# Shaping an antibody Fv against a Pseudoalteromonas STAS/SEC14 domain protein

The binder covers a largely helical patch on its target, a STAS/SEC14 domain-containing protein from Pseudoalteromonas. The patch has a hydrophobic center of phenylalanine, methionine and leucine, bordered by charged side chains and a loop carrying a tyrosine. All structures and binding effects here are computed, and none has been measured.

Target: MANSVVASLSYCAEENIVCATMRGKAQSIDVLNNANAIIEFANSYNAKAVLIDVREFEHAYAKDEFIDVCNKLAPLLGQLSIARVVSYQGFMHELVTQKVRELGVRVKNFDCQEQARNWLRPLSC

Starting Fv: VH: EVQLQQSGVELVRAGSSVKMSCKASGYTFTDYAMNWVKQRPGQGLEWIGYNFAEYDVTAYNEKFKGKTTLTVDKSSSTAYMQLRSLTSEDSAVYFCARMDLDGDNGLMVYWGQGTTLTVSS VL: DIQMTQIPSSLSASLGDRVSISCRASQDISKYLNWYQQKPDGTIKLLIYFADKLQSGVPSRFSGSGSGTDYSLTISNLEQEDIATYFCQQHKSTPYTFGGGTKLEIK

Modelled complex:
């Protein structure tokens, strides 16, 4: 199976946005490790807005792990605004963001990076 | 045979609350999201939200957050929608619809018969 | 939110006619578009999904087409039972949104 890692992290000082790219297929532990890496990077710049490119990223954990993974993710990500750039908006992509949003995370999927950045900017006050 | 049986006509006063039901049969209730859709007289359809019991997810159209609460009772295979602080704008027919998936495409194949809500001042 | 613009709002045609209904999305919906029929008694059924796929049990005189932002429903050889209101609906992202509807009448 493909390796699932945070492939890149960068910071745009002009927008105060952290940009992450994730690739491969993630097991549940990979998802949590990726979240921690993004949080640590965002904290080092005091950034609250994160854009995550997941167009080449897939979840490989079973559906019975879905609730547990989301419950563990939400407290990690709860202080951030997260825009996810997807190659394909479909029901399962929306289901993931609906669950973590229900748990208190400000998160949304976009298939256009410009729209994702626009959504993040009004809340950067 | 998949069937969605909705509760009967509701006549309620403005300012009150109402809870309507959608009882499912002929399939495993938790395997499919249950959508709710509003249709005002002479107007089109508005998606309110869904509950997907298997994943413990409830999604709302932002327009209806604060107005609606979607719940389920797994033991009776019944979905519920509560509307609060009723106004004349809430007078409509409300449908439940099971969401089927074809790949990652959501389709509302099975619809309930609708519940008519009339809100009086 | 993705807005769905549906034209015409009403349509009058004769038995045997071929009619088309247009649906335009405010942004690319990548064929995540469904068509529904609402009969005069209020019952609703799915006709077309993923822009051009015919739902089981739907007559082949119904067809869908389109991509990107522009979609259409075509009814060939119009029959009396086709008197209904037709709605398009995008399912690309929440909130799922419907077109305003097209009421079809037979002259």
């Amino acid at each position: 199976m493909a390796n699932s890692v945070v492939a890149s992290l960068s910071y745009c000082a002009e927008e105060n946005i952290v940009c992450a790219t994730m690739r491969g297929k993630a097991q549940s532990i990979d998802v949590l490790n990726n979240a921690n890496a993004i949080i640590e990077f965002a904290n080092s710049y005091n950034a609250k807005a994160v854009l995550i490119d997941v167009r080449e990223f897939e979840h490989a954990y079973a559906k019975d792990e879905f609730i547990d993974v989301c419950n563990k993710l939400a407290p990690l990500l709860g202080q951030l605004s997260i825009a996810r750039v997807v190659s394909y908006q479909g029901f399962m992509h929306e289901l993931v963001t609906q669950k973590v949003r229900e748990l208190g995370v400000r998160v949304k999927n976009f298939d256009c990076q410009e729209q994702a950045r626009n959504w993040l900017r009004p809340l950067s006050c | 045979e998949v069937q969605l049986q909705q509760s009967g006509v509701e006549l309620v006063r403005a300012g009150s609350s109402v809870k309507m039901s959608c009882k499912a049969s002929g399939y495993t209730f938790t395997d499919y999201a249950m959508n709710w859709v509003k249709q005002r007289p002479g107007q089109g359809l508005e998606w309110i939200g869904y509950n997907f019991a298997e994943y413990d997810v409830t999604a709302y159209n932002e327009k209806f957050k604060g107005k609606t609460t979607l719940t389920v009772d797994k033991s009776s295979s019944t979905a519920y929608m509560q509307l609060r602080s009723l106004t004349s704008e809430d007078s409509a027919v409300y449908f439940c619809a099971r969401m089927d998936l074809d790949g990652d495409n959501g389709l509302m194949v099975y619809w309930g018969q609708g519940t008519t809500l009339t809100v009086s001042s | 939110d993705i807005q769905m613009t549906q034209i015409p709002s009403s349509l009058s045609a004769s038995l045997g006619d071929r009619v088309s209904i247009s649906c335009r999305a405010s942004q690319d919906i990548s064929k995540y578009l469904n068509w529904y029929q609402q009969k005069p008694d209020g019952t609703i059924k799915l006709l077309i999904y993923f822009a051009d796929k015919l739902q089981s049990g739907v007559p082949s005189r119904f067809s869908g087409s389109g991509s990107g932002t522009d979609y259409s429903l075509t009814i060939s050889n119009l029959e009396q039972e086709d008197i209904a209101t037709y709605f398009c609906q995008q399912h690309k992202s929440t909130p799922y949104t419907f077109g305003g509807g097209t009421k079809l009448e037979i002259k």

Numbering runs sequentially along each chain. Binder residues are marked VH or VL, and unmarked residues belong to the target. Each step mutates the baseline, the best design so far.

## Step 1: What does serine in place of VL Tyr96 do?

Prediction: Affinity is much lower. This CDR-L3 tyrosine only grazes Phe91, yet the serine variant has no reliable pose. So slight a contact hardly explains the loss; the ring may support neighboring loops.

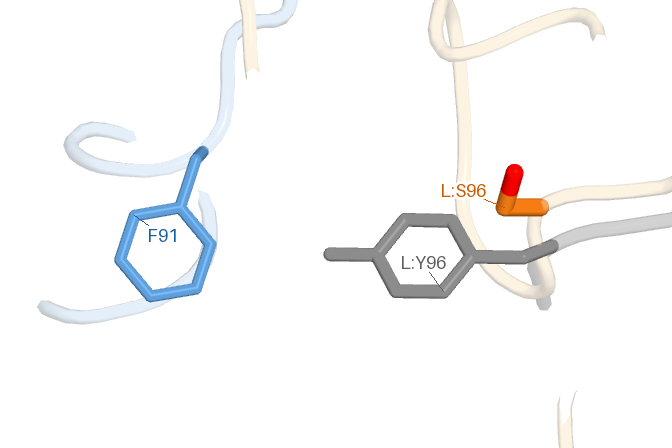
Serine in place of VL Tyr96 near Phe91, with the old side chain gray, the new one orange and target residues blue. Dashes in these pictures mark polar contacts in a single prediction; the text goes by what most predictions agree on, which may be fewer bonds.

## Step 2: What about phenylalanine in place of VH Tyr50, glutamate of VH Asp56, tyrosine of VH Val57 and asparagine of VL Gln27?

Prediction: Affinity is far lower, and placement is uncertain. In baseline CDR-H2, VH Tyr50 touches Phe91, VH Asp56 forms a salt bridge with Lys99, and VH Val57 rests against Leu95, Gln98 and Lys99. VL Gln27 has no lasting contact. Any of several mutations could be responsible.

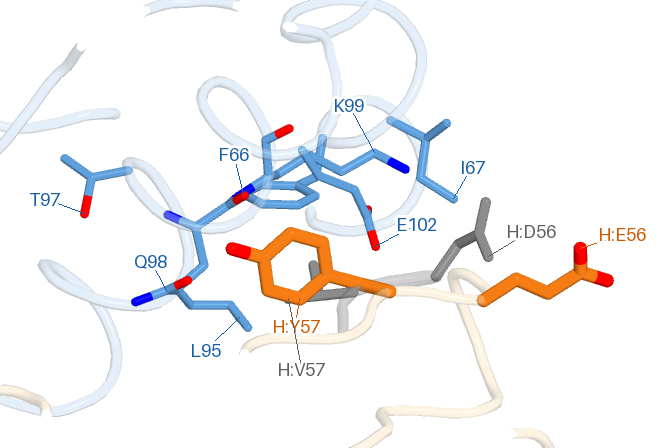
VH Tyr57 and VH Glu56 near Leu95 and Lys99, overlaid on the baseline pose.

## Step 3: What follows from phenylalanine in place of VH Tyr50, leucine of VH Glu54, glycine of VH Ala59 and alanine of VH Asp104?

Prediction: The set gives much lower affinity and no dependable pose. The original residues touch Phe91, Lys63, Gln98 and the Tyr88 loop, respectively, and VH Asp104 also hydrogen-bonds to the backbone of Phe91 and Met92. Their individual effects cannot be separated.

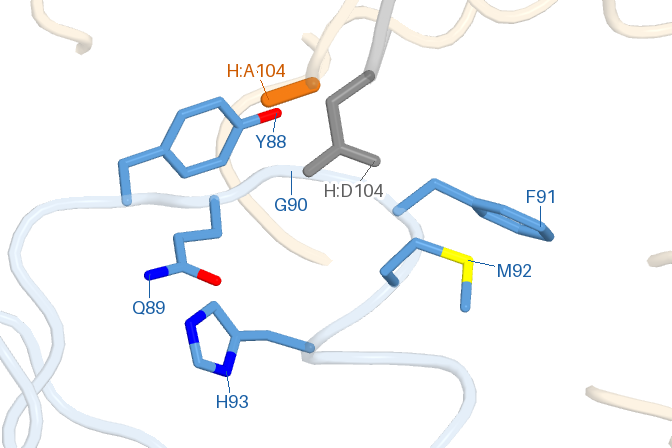
Alanine in place of VH Asp104 beside Tyr88, Phe91 and Met92.

## Step 4: How does lysine in place of VH Tyr55 fare?

Prediction: Affinity is sharply lower. The tyrosine lies against Lys63, Phe66, Met92 and Leu95, whereas the variant cannot be placed confidently. Lysine probably fails to cover this mostly nonpolar surface, and it brings positive charge near Lys63.

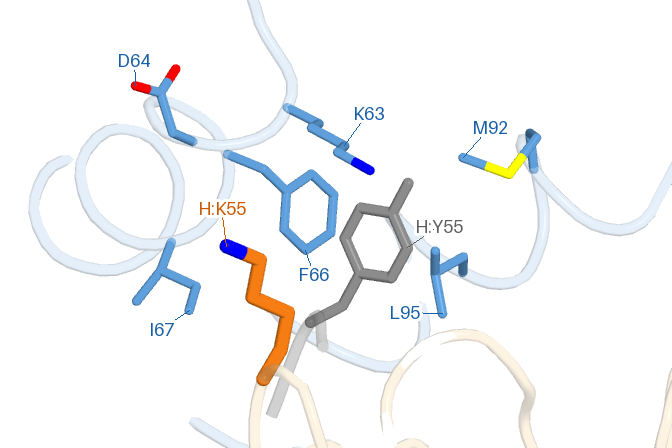
Lysine in place of VH Tyr55 near Lys63, Phe66 and Leu95, overlaid on the baseline pose.

## Step 5: What about histidine in place of VH Thr58, phenylalanine of VH Leu101, serine of VH Asp104 and threonine of VL Tyr96?

Prediction: Far lower affinity results, with no clear pose. In the baseline, VH Thr58 bonds to Glu102 through its backbone, and the other three surround Phe91. Losing the VL Tyr96 ring might suffice, given step 1.

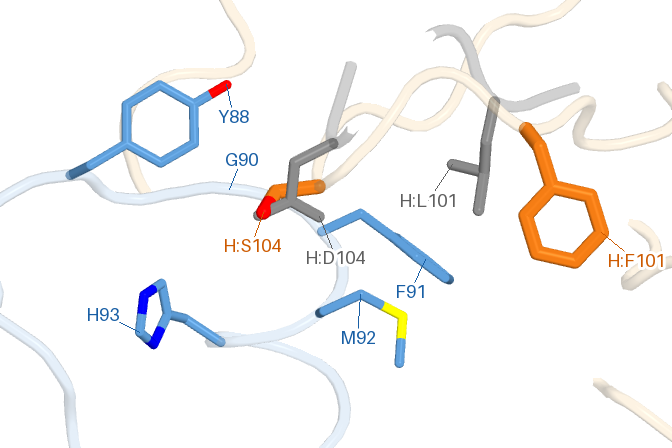
VH Ser104 and VH Phe101 near Tyr88 and Phe91, overlaid on the baseline pose.

## Step 6: What comes of leucine in place of VH Asp104, tyrosine of VL Gln27 and leucine of VL Tyr32?

Prediction: Affinity is higher, and all three mutations enter the baseline. VH Leu104 gives up the aspartate's hydrogen bonds and lies against Tyr88 and Gln89. VL Tyr27 reaches Gln115, where glutamine had no stable partner, and VL Leu32 keeps the contact with Tyr88. Nearby, VL Ser30 meets Tyr88, while VH Val57 gains Phe66. Broader packing may explain the gain, but no mutation is isolated.

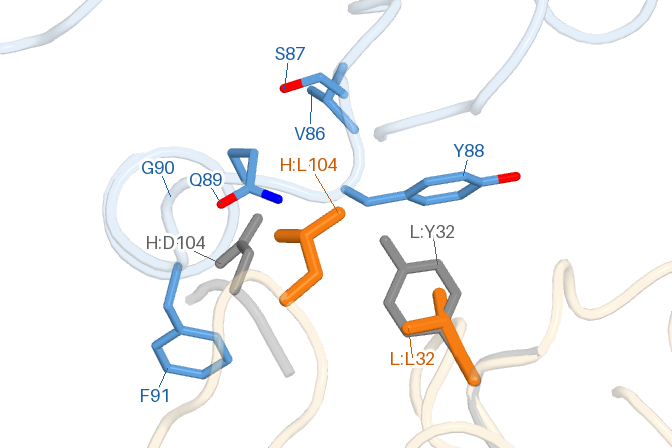
VH Leu104 and VL Leu32 near Tyr88 and Gln89, with the old binder overlaid on the new pose.

## Step 7: What does leucine in place of VL Thr94 do?

Prediction: Affinity is lower, so threonine stays. Its hydrogen bond to Gln98 gives way to leucine packing against Glu94 and Gln98, and VH Tyr50 loses touch with Phe91. New polar contacts at Lys63 and Asp111 apparently do not compensate.

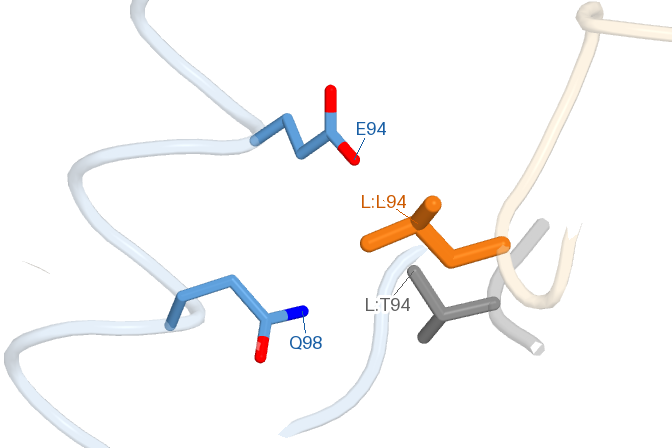
Leucine in place of VL Thr94 beside Glu94 and Gln98.

## Step 8: How does tyrosine in place of VH Val57 fare?

Prediction: This mutation leaves affinity much lower and the pose unresolved. Valine nestles among Phe66, Leu95, Gln98 and Lys99, a space probably too tight for an aromatic ring. That crowding could also account for step 2.

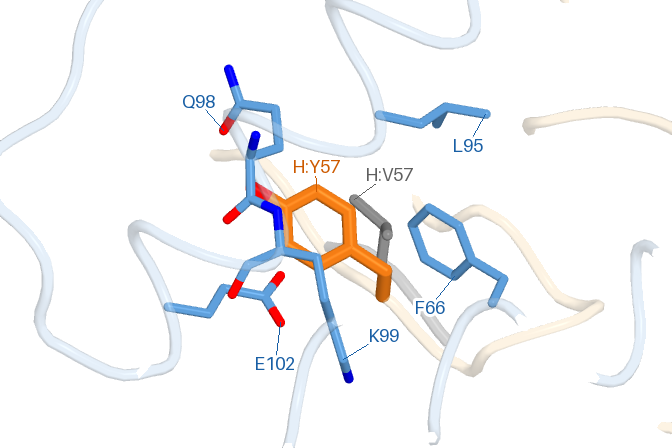
Tyrosine in place of VH Val57 near Phe66, Leu95 and Lys99, overlaid on the baseline pose.

## Step 9: What about tyrosine in place of VH Val57, serine of VH Ala59 and leucine of VH Gly103?

Prediction: Affinity is far lower, without a trustworthy pose. Baseline VH Ala59 touches Gln98, and VH Gly103 brushes Gln89. The tyrosine is damaging alone, so little can be learned about its companions.

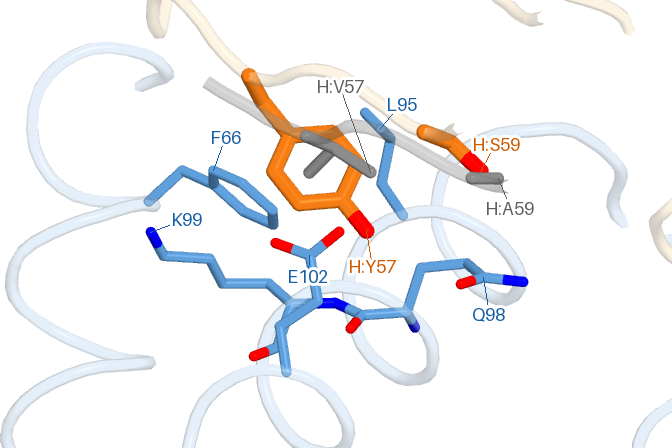
VH Tyr57 and VH Ser59 near Leu95, Gln98 and Lys99.

## Step 10: What does tryptophan in place of VL Tyr96 do?

Prediction: The result is lower affinity. Tryptophan makes no lasting target contact, losing the light touch on Phe91, and VH Leu104 parts from Tyr88. With both serine and tryptophan unfavorable, the position seems to need a particular shape.

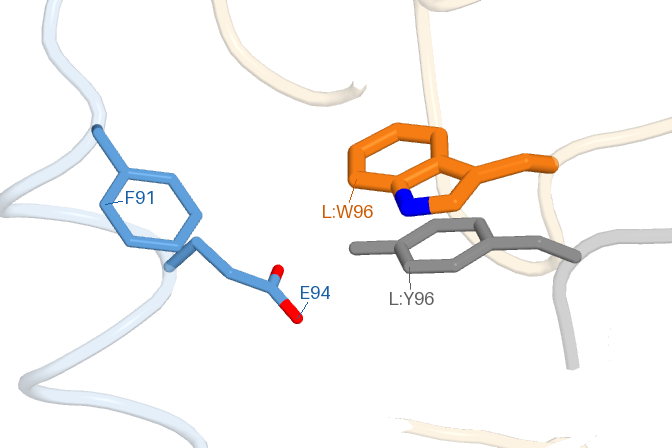
Tryptophan in place of VL Tyr96 near Phe91 and Glu94.

## Step 11: What follows from methionine in place of VH Tyr50, isoleucine of VH Tyr55, serine of VH Leu104 and phenylalanine of VL Tyr96?

Prediction: Affinity is much lower, and no pose is convincing. The replaced residues contact Phe91, the Phe66 and Leu95 surface, and Tyr88. Stripping two rings from the hydrophobic center is a plausible but unproven cause.

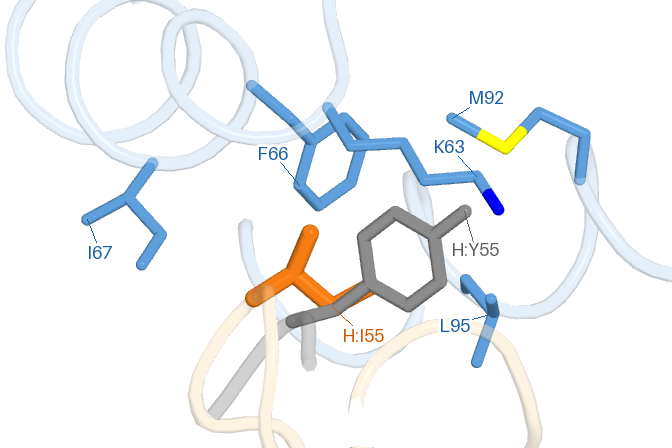
Isoleucine in place of VH Tyr55 near Phe66, Met92 and Leu95.

## Step 12: What about tryptophan in place of VH Glu54, tryptophan of VL Ser30 and aspartate of VL Tyr96?

Prediction: These give far lower affinity and uncertain placement. Bulky rings replace residues touching Lys63 and Tyr88, while a negative charge arrives near Phe91 and Glu94. Crowding or repulsion could be at work.

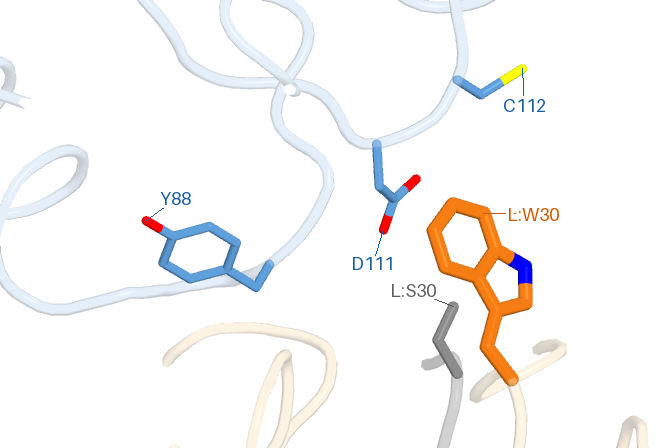
Tryptophan in place of VL Ser30 near Tyr88 and Asp111.

## Step 13: How does lysine in place of VH Gly106 fare?

Prediction: Affinity is higher, and the lysine joins the baseline. Glycine at this CDR-H3 position has no stable contact, while lysine lies along Phe91 and forms a salt bridge with Glu94. VH Tyr50 and VL Tyr96 also gain hydrogen bonds to Glu94, though VL Ser30 leaves Tyr88. A nonpolar stem with a positive tip seems well suited to a ring beside an acid.

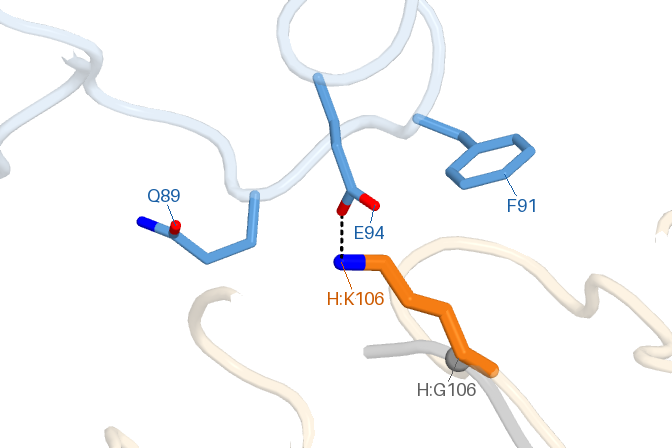
Lysine in place of VH Gly106 beside Phe91 and Glu94.

## Step 14: What comes of glutamate in place of VH Tyr55, tyrosine of VH Asp56 and glutamine of VL Tyr27?

Prediction: Affinity is sharply lower, with no reliable pose. The set removes the ring covering Phe66 and Leu95, the charge paired with Lys99, and a tyrosine now hydrogen-bonded to Asp111. Each loss could contribute.

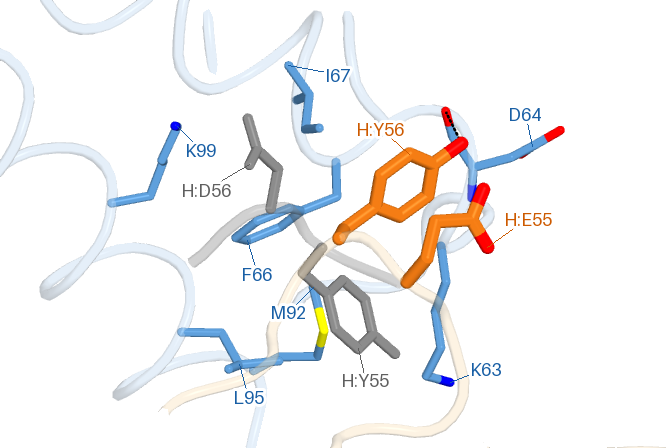
VH Tyr56 and VH Glu55 near Phe66, Leu95 and Lys99.

## Step 15: What does leucine in place of VL Thr94 do on this baseline?

Prediction: Affinity is essentially unchanged, and the baseline stands. Leucine again trades the Gln98 hydrogen bond for packing against Glu94 and Gln98. Unlike in step 7, VH Tyr50 keeps its contacts, and VL Ser30 regains Tyr88. The mutation's cost appears to depend on its surroundings.

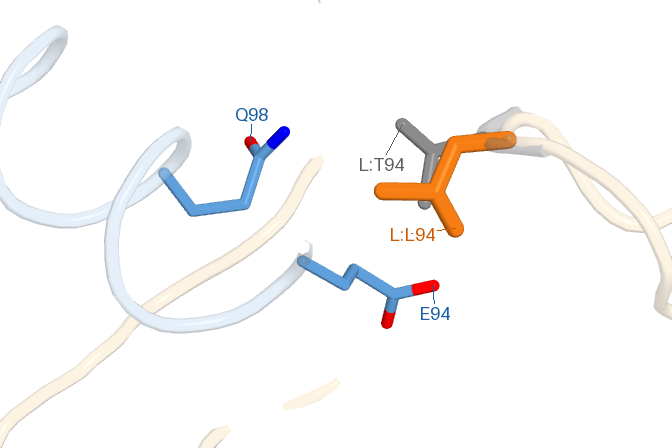
Leucine in place of VL Thr94 next to Glu94 and Gln98.

## Step 16: What about glutamate in place of VH Tyr55, proline of VH Val57 and glutamine of VL Lys92?

Prediction: Affinity is far lower, and the complex is poorly defined. Both VH positions normally rest on Phe66 and Leu95, and proline may distort their loop. Glutamine also cannot keep the salt bridge from VL Lys92 to Asp111. No single cause stands out.

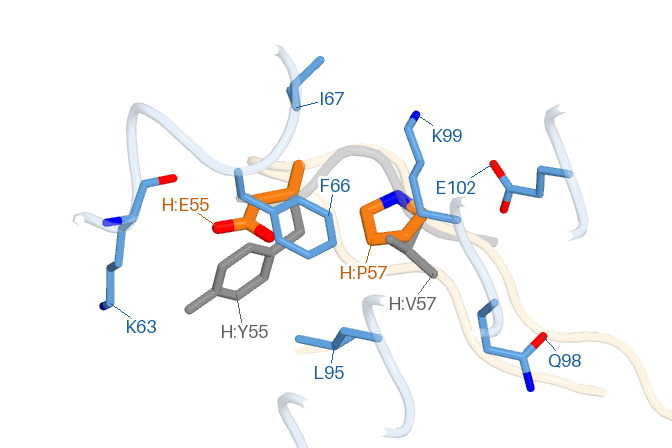
VH Glu55 and VH Pro57 near Phe66 and Leu95, overlaid on the baseline pose.

## Step 17: What follows from alanine in place of VH Leu101, alanine of VH Leu104, leucine of VH Met108 and leucine of VL Thr94?

Prediction: The combination has higher affinity, and all four mutations are kept. VH Ala101 still touches Phe91, VH Ala104 only skims Tyr88 and Gly90, and VH position 108 remains without steady contact. VL Leu94 again trades its predecessor's hydrogen bond for packing. Since that change alone is neutral, smaller side chains may help CDR-H3 settle, but the contacts do not explain the gain.

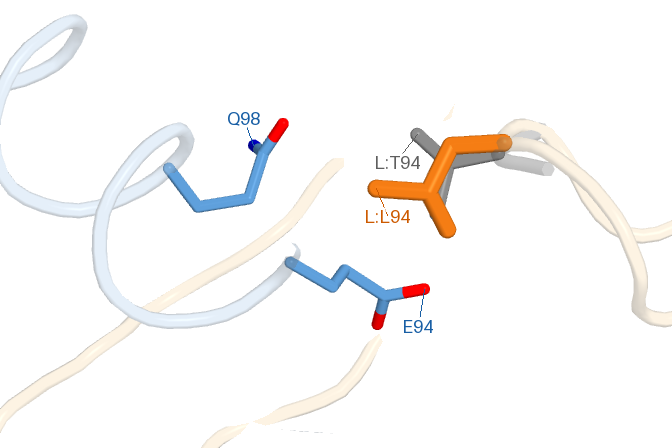
Leucine in place of VL Thr94 alongside Glu94 and Gln98.

## The resulting design

The best design combines steps 6, 13 and 17. Its modelled interface is confident, and its predicted affinity is much higher than at the start.

Final Fv: VH: EVQLQQSGVELVRAGSSVKMSCKASGYTFTDYAMNWVKQRPGQGLEWIGYNFAEYDVTAYNEKFKGKTTLTVDKSSSTAYMQLRSLTSEDSAVYFCARMDADGANKLLVYWGQGTTLTVSS VL: DIQMTQIPSSLSASLGDRVSISCRASYDISKLLNWYQQKPDGTIKLLIYFADKLQSGVPSRFSGSGSGTDYSLTISNLEQEDIATYFCQQHKSLPYTFGGGTKLEIK

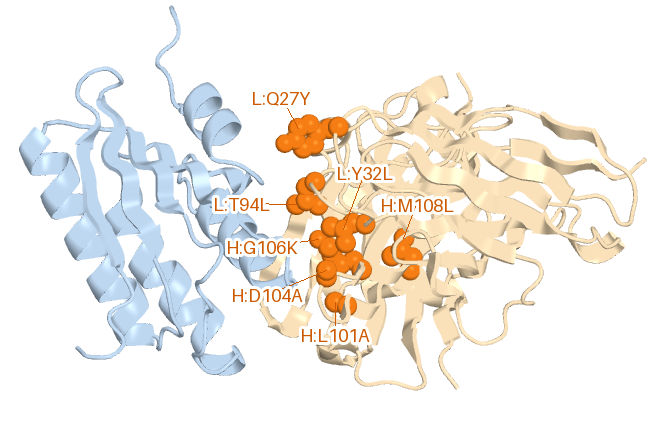
The whole complex, with the target pale blue, the binder pale orange and side chains that differ from the start as orange spheres.

## What does this target want from a binder?

The predictions favor covering the hydrophobic center with rings and compact side chains. VH Tyr55 and the small VH Val57 cover Phe66 and Leu95, while VH Tyr50, VH Phe52, VH Met99 and VH Ala101 surround Phe91.

Around that center, they favor complementary charges: VH Lys106 with Glu94, VH Asp56 with Lys99, and VL Lys92 with Asp111. Only the first is tested alone. Tyrosine hydroxyls add hydrogen bonds, from VH Tyr50 and VL Tyr96 to Glu94 and from VL Tyr27 to Asp111 and Gln115. VH position 104 needs no acid, accepting leucine or alanine in favorable combinations.

The predictions argue against losing the ring at VH Tyr55, putting a bulky ring at VH position 57, or replacing VL Tyr96, however minor its starting contact looks.